# A helical minibinder against glycine cleavage system H protein

The starting design is a 68-residue minibinder with three helices, set against a bacterial glycine cleavage system H protein.

Target sequence: MMNVPTDLKYTESHEWVKLSKNNEIATIGLTDFAQEELTDIVYLDLPKVGDEIEATTECAVVESVKAASDIYAPLSGKVIEVNQAVLDDPALVNEDAFGKGWLFKIKLADPAELEELLSDSDYEEILSEKERPDDDEDEEK

Starting design: SEEEEEEEEIEEELERLIEELAQEAEKKYGFNGARVVERLREKLKKMDPEERRKFKKHIERILRKLRR

Predicted starting complex, target first:
Amino acid sequence: MMNVPTDLKYTESHEWVKLSKNNEIATIGLTDFAQEELTDIVYLDLPKVGDEIEATTECAVVESVKAASDIYAPLSGKVIEVNQAVLDDPALVNEDAFGKGWLFKIKLADPAELEELLSDSDYEEILSEKERPDDDEDEEK
Amino acid sequence: SEEEEEEEEIEEELERLIEELAQEAEKKYGFNGARVVERLREKLKKMDPEERRKFKKHIERILRKLRR
Repeated sequence: MMNVPTDLKYTESHEWVKLSKNNEIATIGLTDFAQEELTDIVYLDLPKVGDEIEATTECAVVESVKAASDIYAPLSGKVIEVNQAVLDDPALVNEDAFGKGWLFKIKLADPAELEELLSDSDYEEILSEKERPDDDEDEEK
Repeated sequence: SEEEEEEEEIEEELERLIEELAQEAEKKYGFNGARVVERLREKLKKMDPEERRKFKKHIERILRKLRR
């Protein structure tokens, strides 16, 4: 049973976004679907504070027992905080993906991009499509 | 020095732990163990001693989880 909190926004590549009340800061993490598909996470390569990232581009890497996968930026902005706890203990992403497993925070550069994010309902619809038998469609080199 | 010997021991233990992890992952999930070893060894090469100590504790925790 996949948890999809209703107070978050989502991407098709399985990142979640929690917005501050004034929509100036976004907290970014991986969804329960993503951490389940990755299996045990062993290492995270996260952006550094001060880095500028661009929506829809690769900004980080997650290494799991199963594979290495890119993490895509949900929104454009400047990285203002990185979760040292997940760098020290990546299992937090598996154990508490939406809470202690958060990855980094950005100061938003382009608020118009918020319109491109998926609601919880939109994301749940994407997850229902993933019930197909072929779980390995993105494992190509 | 005793610090240098400890760091060498941790590196040697990590090589063994990575092989054990690949074996358990193959057993539980059917993954290609050689690819698991290759990826994690490359990461190990880039780590400093403090990162290696943390990585060792984390791998040991994963192994205990997989063996349950």

Helix 1 and the following loop rest on the target's Val65 through Leu21 and Phe31. From helix 2, Arg39 and Lys43 form salt bridges with target Glu63. Helix 3 lies across target Val42, while its Lys54, Arg61 and Lys65 pair with the target's Asp88, Asp89 and Asp40, respectively.

All structures and outcomes here come from modelling and have not been checked by experiment. Each variant is compared with the reference, the best design up to that point.

## The Val65 loop and the Tyr43 strand

With glutamate in place of binder Ala25 and arginine in place of Lys65, computed binding goes down sharply. Ala25 only grazes target Val65; the glutamate reaches it but also brings a negative charge close to target Asp40. Arg65 keeps the lysine's salt bridge to Asp40, so repulsion from Glu25 is the likelier cause, though the replacements are not tested separately.

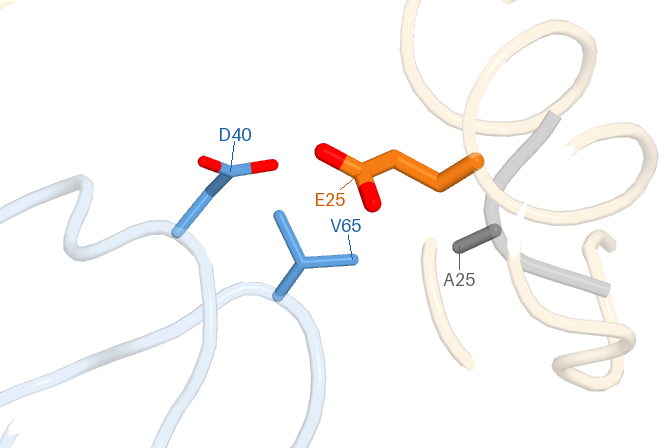
Glutamate in place of binder Ala25 near target Asp40 and Val65, with the old side chain gray, the new one orange and target residues blue. Only one of the repeated predictions is pictured each time, with dashes for its possible hydrogen bonds; the text follows the consensus of the predictions, so the two can differ.

Lysine in place of binder Arg35, together with leucine in place of Val36, gives a better predicted binder. Neither residue at 35 holds a lasting contact with the target. At 36, valine scarcely reaches target Val65, whereas the longer leucine packs against it. Added hydrophobic contact plausibly explains the pair's gain, and this variant becomes the reference.

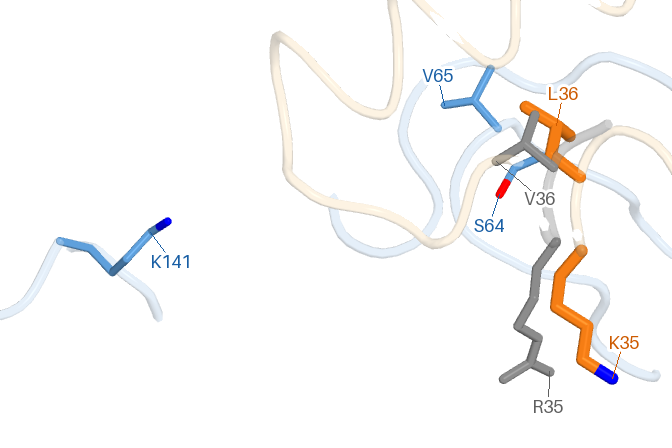
Leucine in place of binder Val36 and lysine in place of Arg35, with target Ser64, Val65 and Lys141.

Computed binding goes down with glutamate in place of binder Leu40 and valine in place of Lys43. Glu40 still lies against target Val42, but its charge sits near target Glu63. Val43 keeps the contact with target Tyr43 and gives up the salt bridge to Glu63. That acid thus loses a partner and gains a repelling neighbour, and either could contribute.

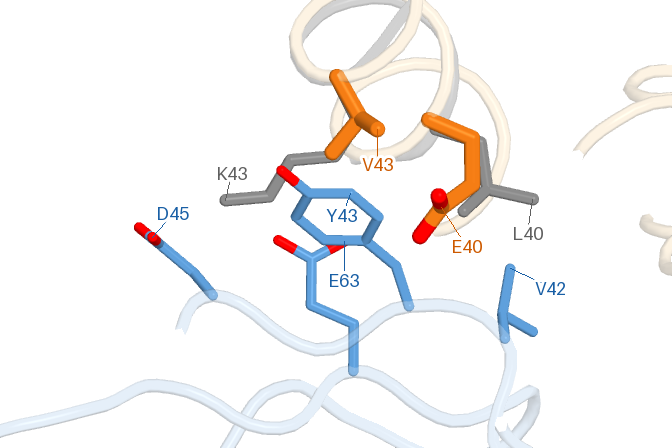
Valine in place of binder Lys43 and glutamate in place of Leu40, with target Val42, Tyr43, Asp45 and Glu63.

Lysine in place of binder Leu21 and phenylalanine in place of Lys43 make a far poorer predicted binder. The model finds no reliable placement, so the new contacts are unknown. The pair puts a charge where leucine covered target Val65, and a bulky ring where lysine paired with target Glu63.

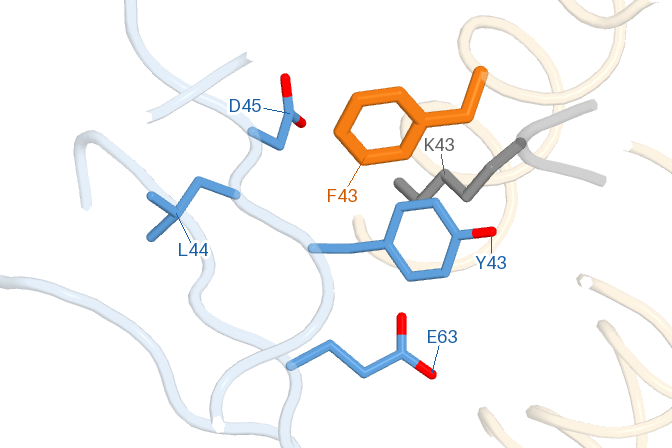
Phenylalanine in place of binder Lys43, with target Tyr43, Leu44, Asp45 and Glu63.

## Around Asp40 and Val65

Tryptophan in place of binder Ile62, on its own, sends computed binding far down. The isoleucine of helix 3 fits against target Asp40 and Val42, while the tryptophan variant has no dependable docked position. The large ring probably needs more room than this site offers.

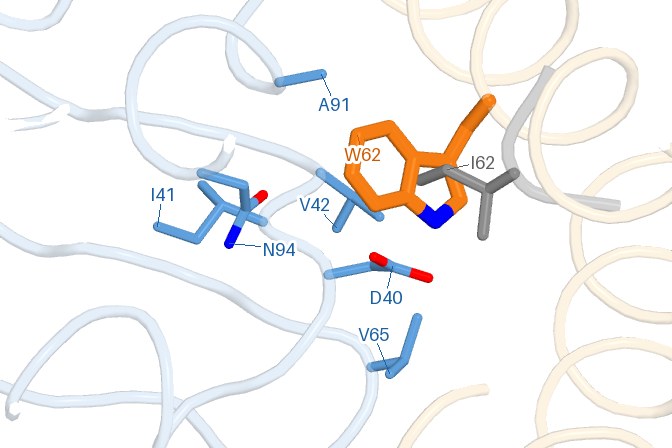
Tryptophan in place of binder Ile62, with target Asp40, Ile41, Val42 and Val65.

The variant with serine in place of binder Leu36 and tyrosine in place of Lys65 is a much poorer predicted binder. Serine trades packing on target Val65 for a hydrogen bond to its backbone. Tyrosine loses the salt bridge to target Asp40 and finds no stable substitute. Binder Tyr29 gains contacts with target Thr39 and Asp40, apparently too little to compensate.

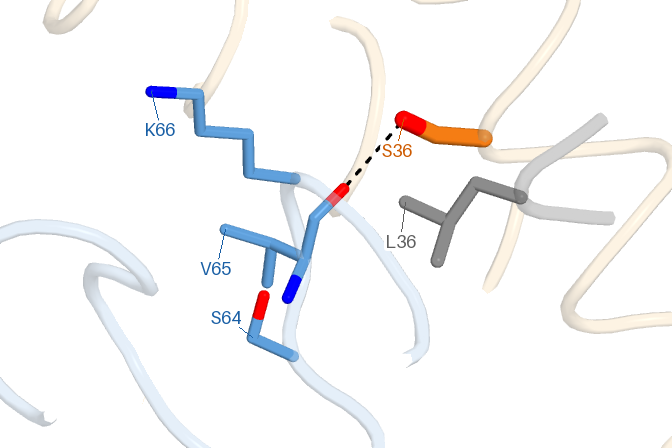
Serine in place of binder Leu36, with target Ser64, Val65 and Lys66.

Glycine in place of binder Leu21 and valine in place of Met47 bring computed binding down steeply. The complex can no longer be modelled with confidence. Both replacements shorten hydrophobic side chains, which in the reference touch target Val65 and Tyr43, respectively. Glycine may also loosen helix 1.

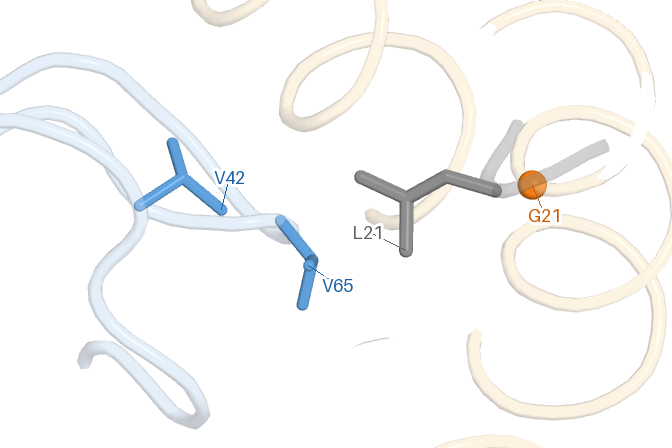
Glycine in place of binder Leu21, overlaid on the reference pose, with target Val42 and Val65.

With glutamine in place of binder Leu21 and tryptophan in place of Arg61, the design is a far poorer predicted binder. Its position on the target is uncertain. Glutamine is a polar substitute for the leucine against target Val65, and tryptophan cannot form the salt bridge to target Asp89. Their separate costs are unknown.

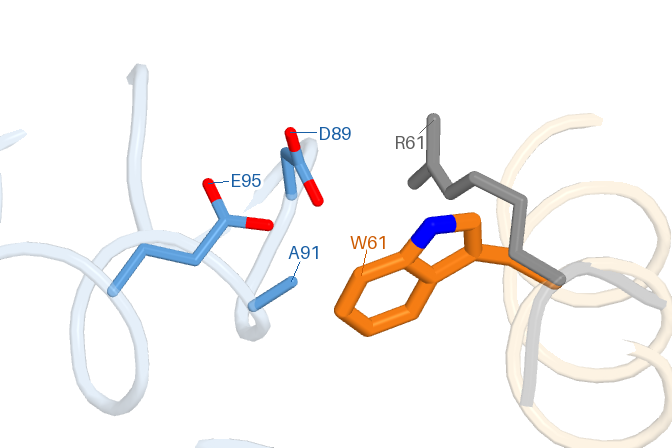
Tryptophan in place of binder Arg61, overlaid on the reference pose, with target Asp89, Ala91 and Glu95.

Lysine in place of binder Ile62 makes computed binding go down markedly. It gains a salt bridge with target Asp40 but loses the isoleucine's contact with target Val42. Together with the tryptophan result, this suggests that the site suits a compact nonpolar side chain, even beside an acid.

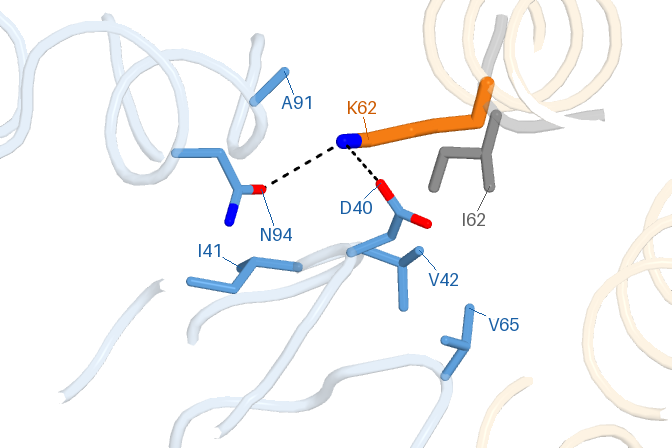
Lysine in place of binder Ile62, with target Asp40, Ile41, Val42 and Val65.

## Asp88 and the Val42 patch

Glutamate in place of binder Lys54 and valine in place of Leu66 yield a much poorer predicted binder. No convincing docked arrangement emerges. Lys54 pairs with target Asp88, which glutamate would be expected to repel. Leu66 only brushes target Asp40, so the charge reversal is the stronger suspect, although valine is also less suited to a helix.

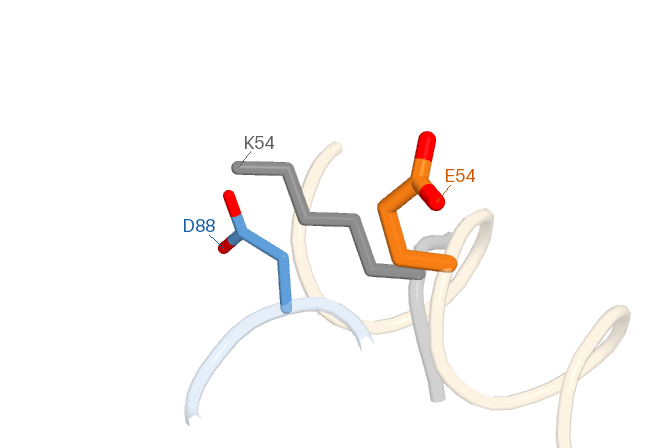
Glutamate in place of binder Lys54, beside target Asp88.

Computed binding goes down with leucine in place of binder Ile59. Isoleucine packs on target Val42, but its isomer hardly reaches it. Binder Leu21, Phe31 and Lys43 also each lose a contact, suggesting that a different branching pattern shifts how the helices sit.

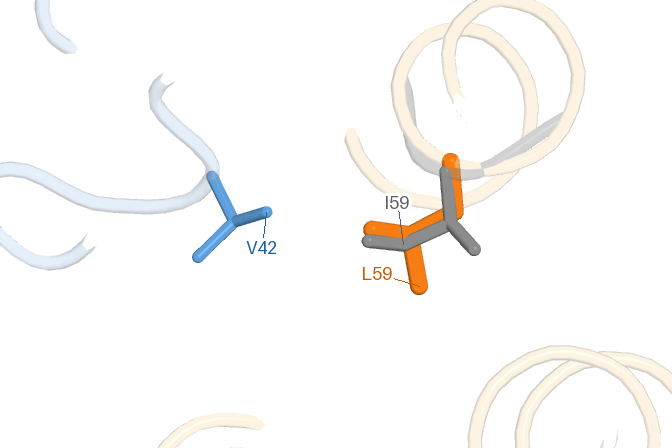
Leucine in place of binder Ile59, beside target Val42.

Phenylalanine in place of binder Leu21 and valine in place of Ile62 lead to a far poorer predicted binder. The ring touches target Val42 as well as Val65, while Val62 keeps target Asp40 but loses Val42. Binder Leu36 and Leu40 come away from target Val65 and Val42, respectively, perhaps crowded out by the ring.

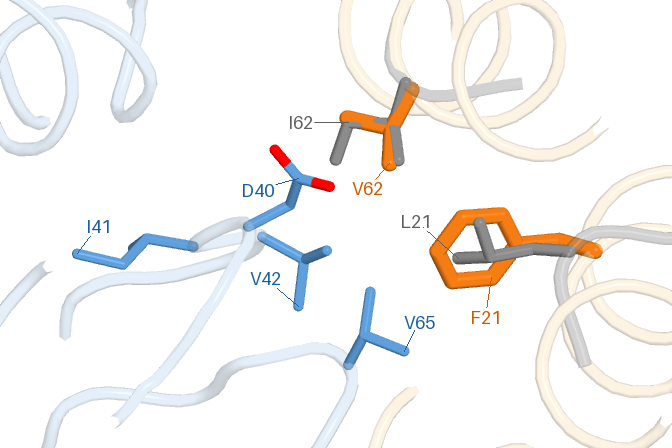
Valine in place of binder Ile62 and phenylalanine in place of Leu21, with target Asp40, Ile41, Val42 and Val65.

## Glu63, Pro90 and the surface between them

With threonine in place of binder Lys43, computed binding goes up. Threonine still packs on target Tyr43 and exchanges the salt bridge to target Glu63 for a hydrogen bond. Binder Phe55 gains contact with target Val42 as Leu40 loses it. A short side chain may satisfy the acid with less loss of flexibility than lysine. The similarly sized valine lacks this hydroxyl, though it was tried only alongside Glu40. Thr43 enters the reference.

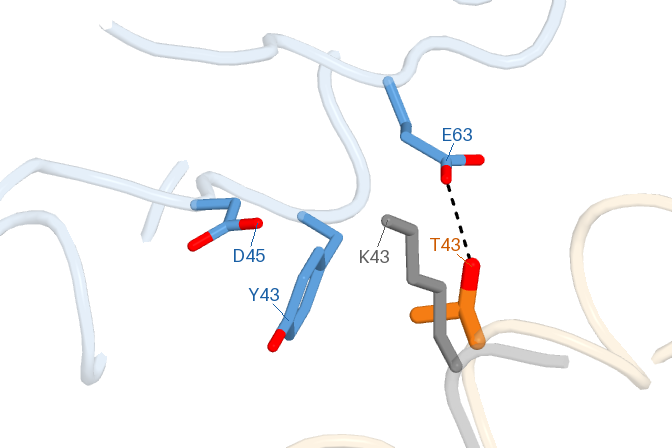
Threonine in place of binder Lys43, with target Tyr43, Asp45 and Glu63.

Threonine in place of binder His58 and valine in place of Ile62 produce a better predicted binder. Thr58 keeps contact with target Val42 and Pro90, but drops Ala91 and the hydrogen bond to the Ile41 backbone. Val62 stays against target Asp40. On helix 1, Ala25 now reaches target Val65, and Tyr29 touches target Thr39 and hydrogen bonds to Asp40.

Smaller side chains may let the binder settle closer, but those helix 1 contacts also appear in the Ser36/Tyr65 and Lys62 variants, so they cannot fully explain the gain. Both replacements carry forward. Val62 is evidently tolerated here, which casts more suspicion on its earlier partner, Phe21.

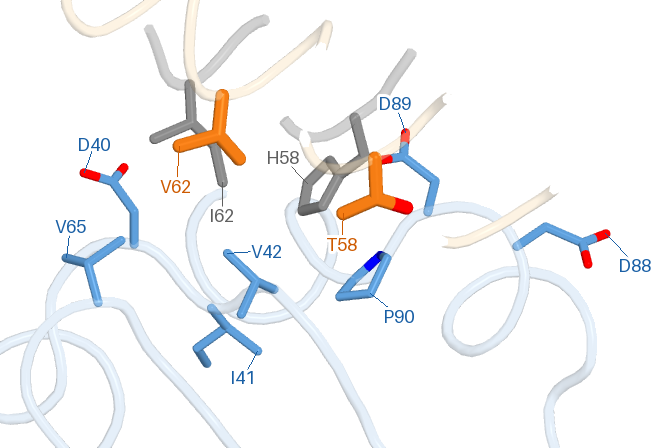
Threonine in place of binder His58 and valine in place of Ile62, with target Asp40, Ile41, Val42 and Pro90.

Computed binding goes down heavily with proline in place of both binder Tyr29 and Leu36. The model cannot settle on a placement. Both original residues pack on target Val65, and Tyr29 also engages target Thr39 and Asp40. Proline lacks a backbone hydrogen bond donor and probably distorts these helices too.

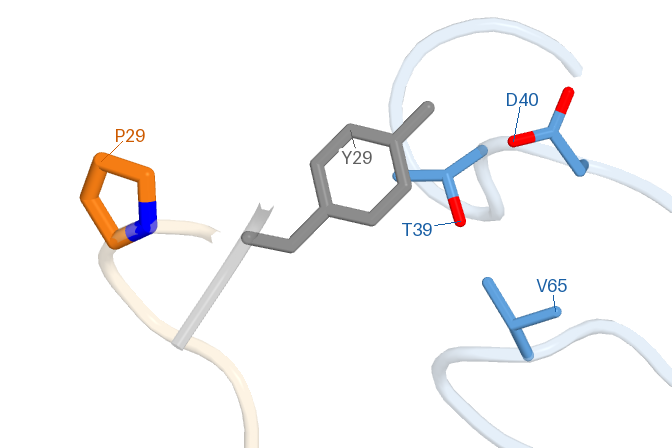
Proline in place of binder Tyr29, overlaid on the reference pose, with target Thr39, Asp40 and Val65.

Glutamine in place of binder Leu40 and isoleucine in place of Phe55 leave a much poorer predicted binder. Glutamine hydrogen bonds to target Glu63, which leucine only skims. Ile55 retains target Tyr43 but loses Val42, and binder Glu51 loses its hydrogen bond to Tyr43. The new polar contact seems not to repay these losses.

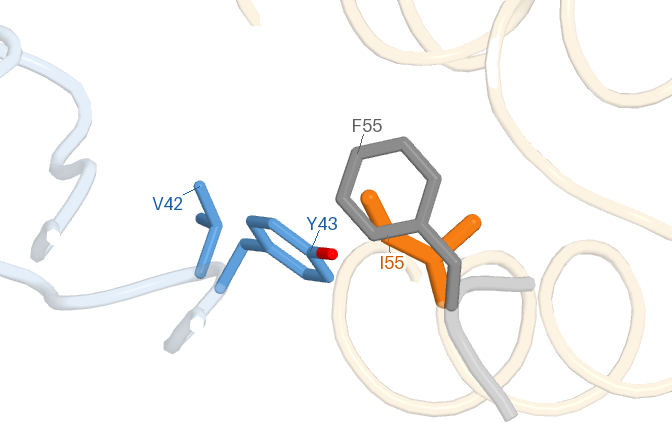
Isoleucine in place of binder Phe55, with target Val42 and Tyr43.

## The whole interface

The best design carries Lys35, Leu36, Thr43, Thr58 and Val62. It is a far better predicted binder than the start, with a confidently modelled interface.

Final design: SEEEEEEEEIEEELERLIEELAQEAEKKYGFNGAKLVERLRETLKKMDPEERRKFKKTIERVLRKLRR

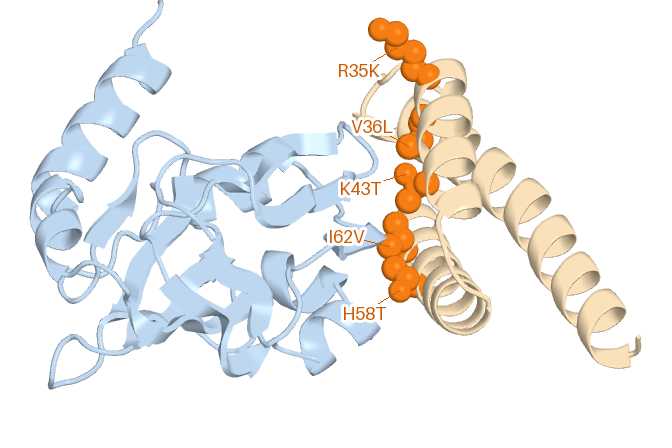
The final complex, with the target pale blue, the binder pale orange and the side chains that differ from the start as orange spheres.

The predictions favor hydrophobic cover for target Val65, supplied by binder Leu21, Ala25, Tyr29, Phe31 and Leu36. At target Val42 and Asp40, they favor the ring of binder Phe55 and compact residues at 58 and 62. Isoleucine does better than leucine at binder position 59.

The target's acids are paired in the best model: Glu63 with binder Arg39 and the hydroxyl of Thr43, Asp88 with Lys54, Asp89 with Arg61, and Asp40 with Lys65. Target Tyr43 takes packing from binder Thr43, Met47 and Phe55, plus a hydrogen bond from Glu51.

The predictions disfavor tryptophan or lysine at binder position 62. On the weaker evidence of paired replacements, they also disfavor glutamate facing the target's acids, proline in the contacting helices, replacing Leu21, and trading hydrophobic packing for an isolated hydrogen bond.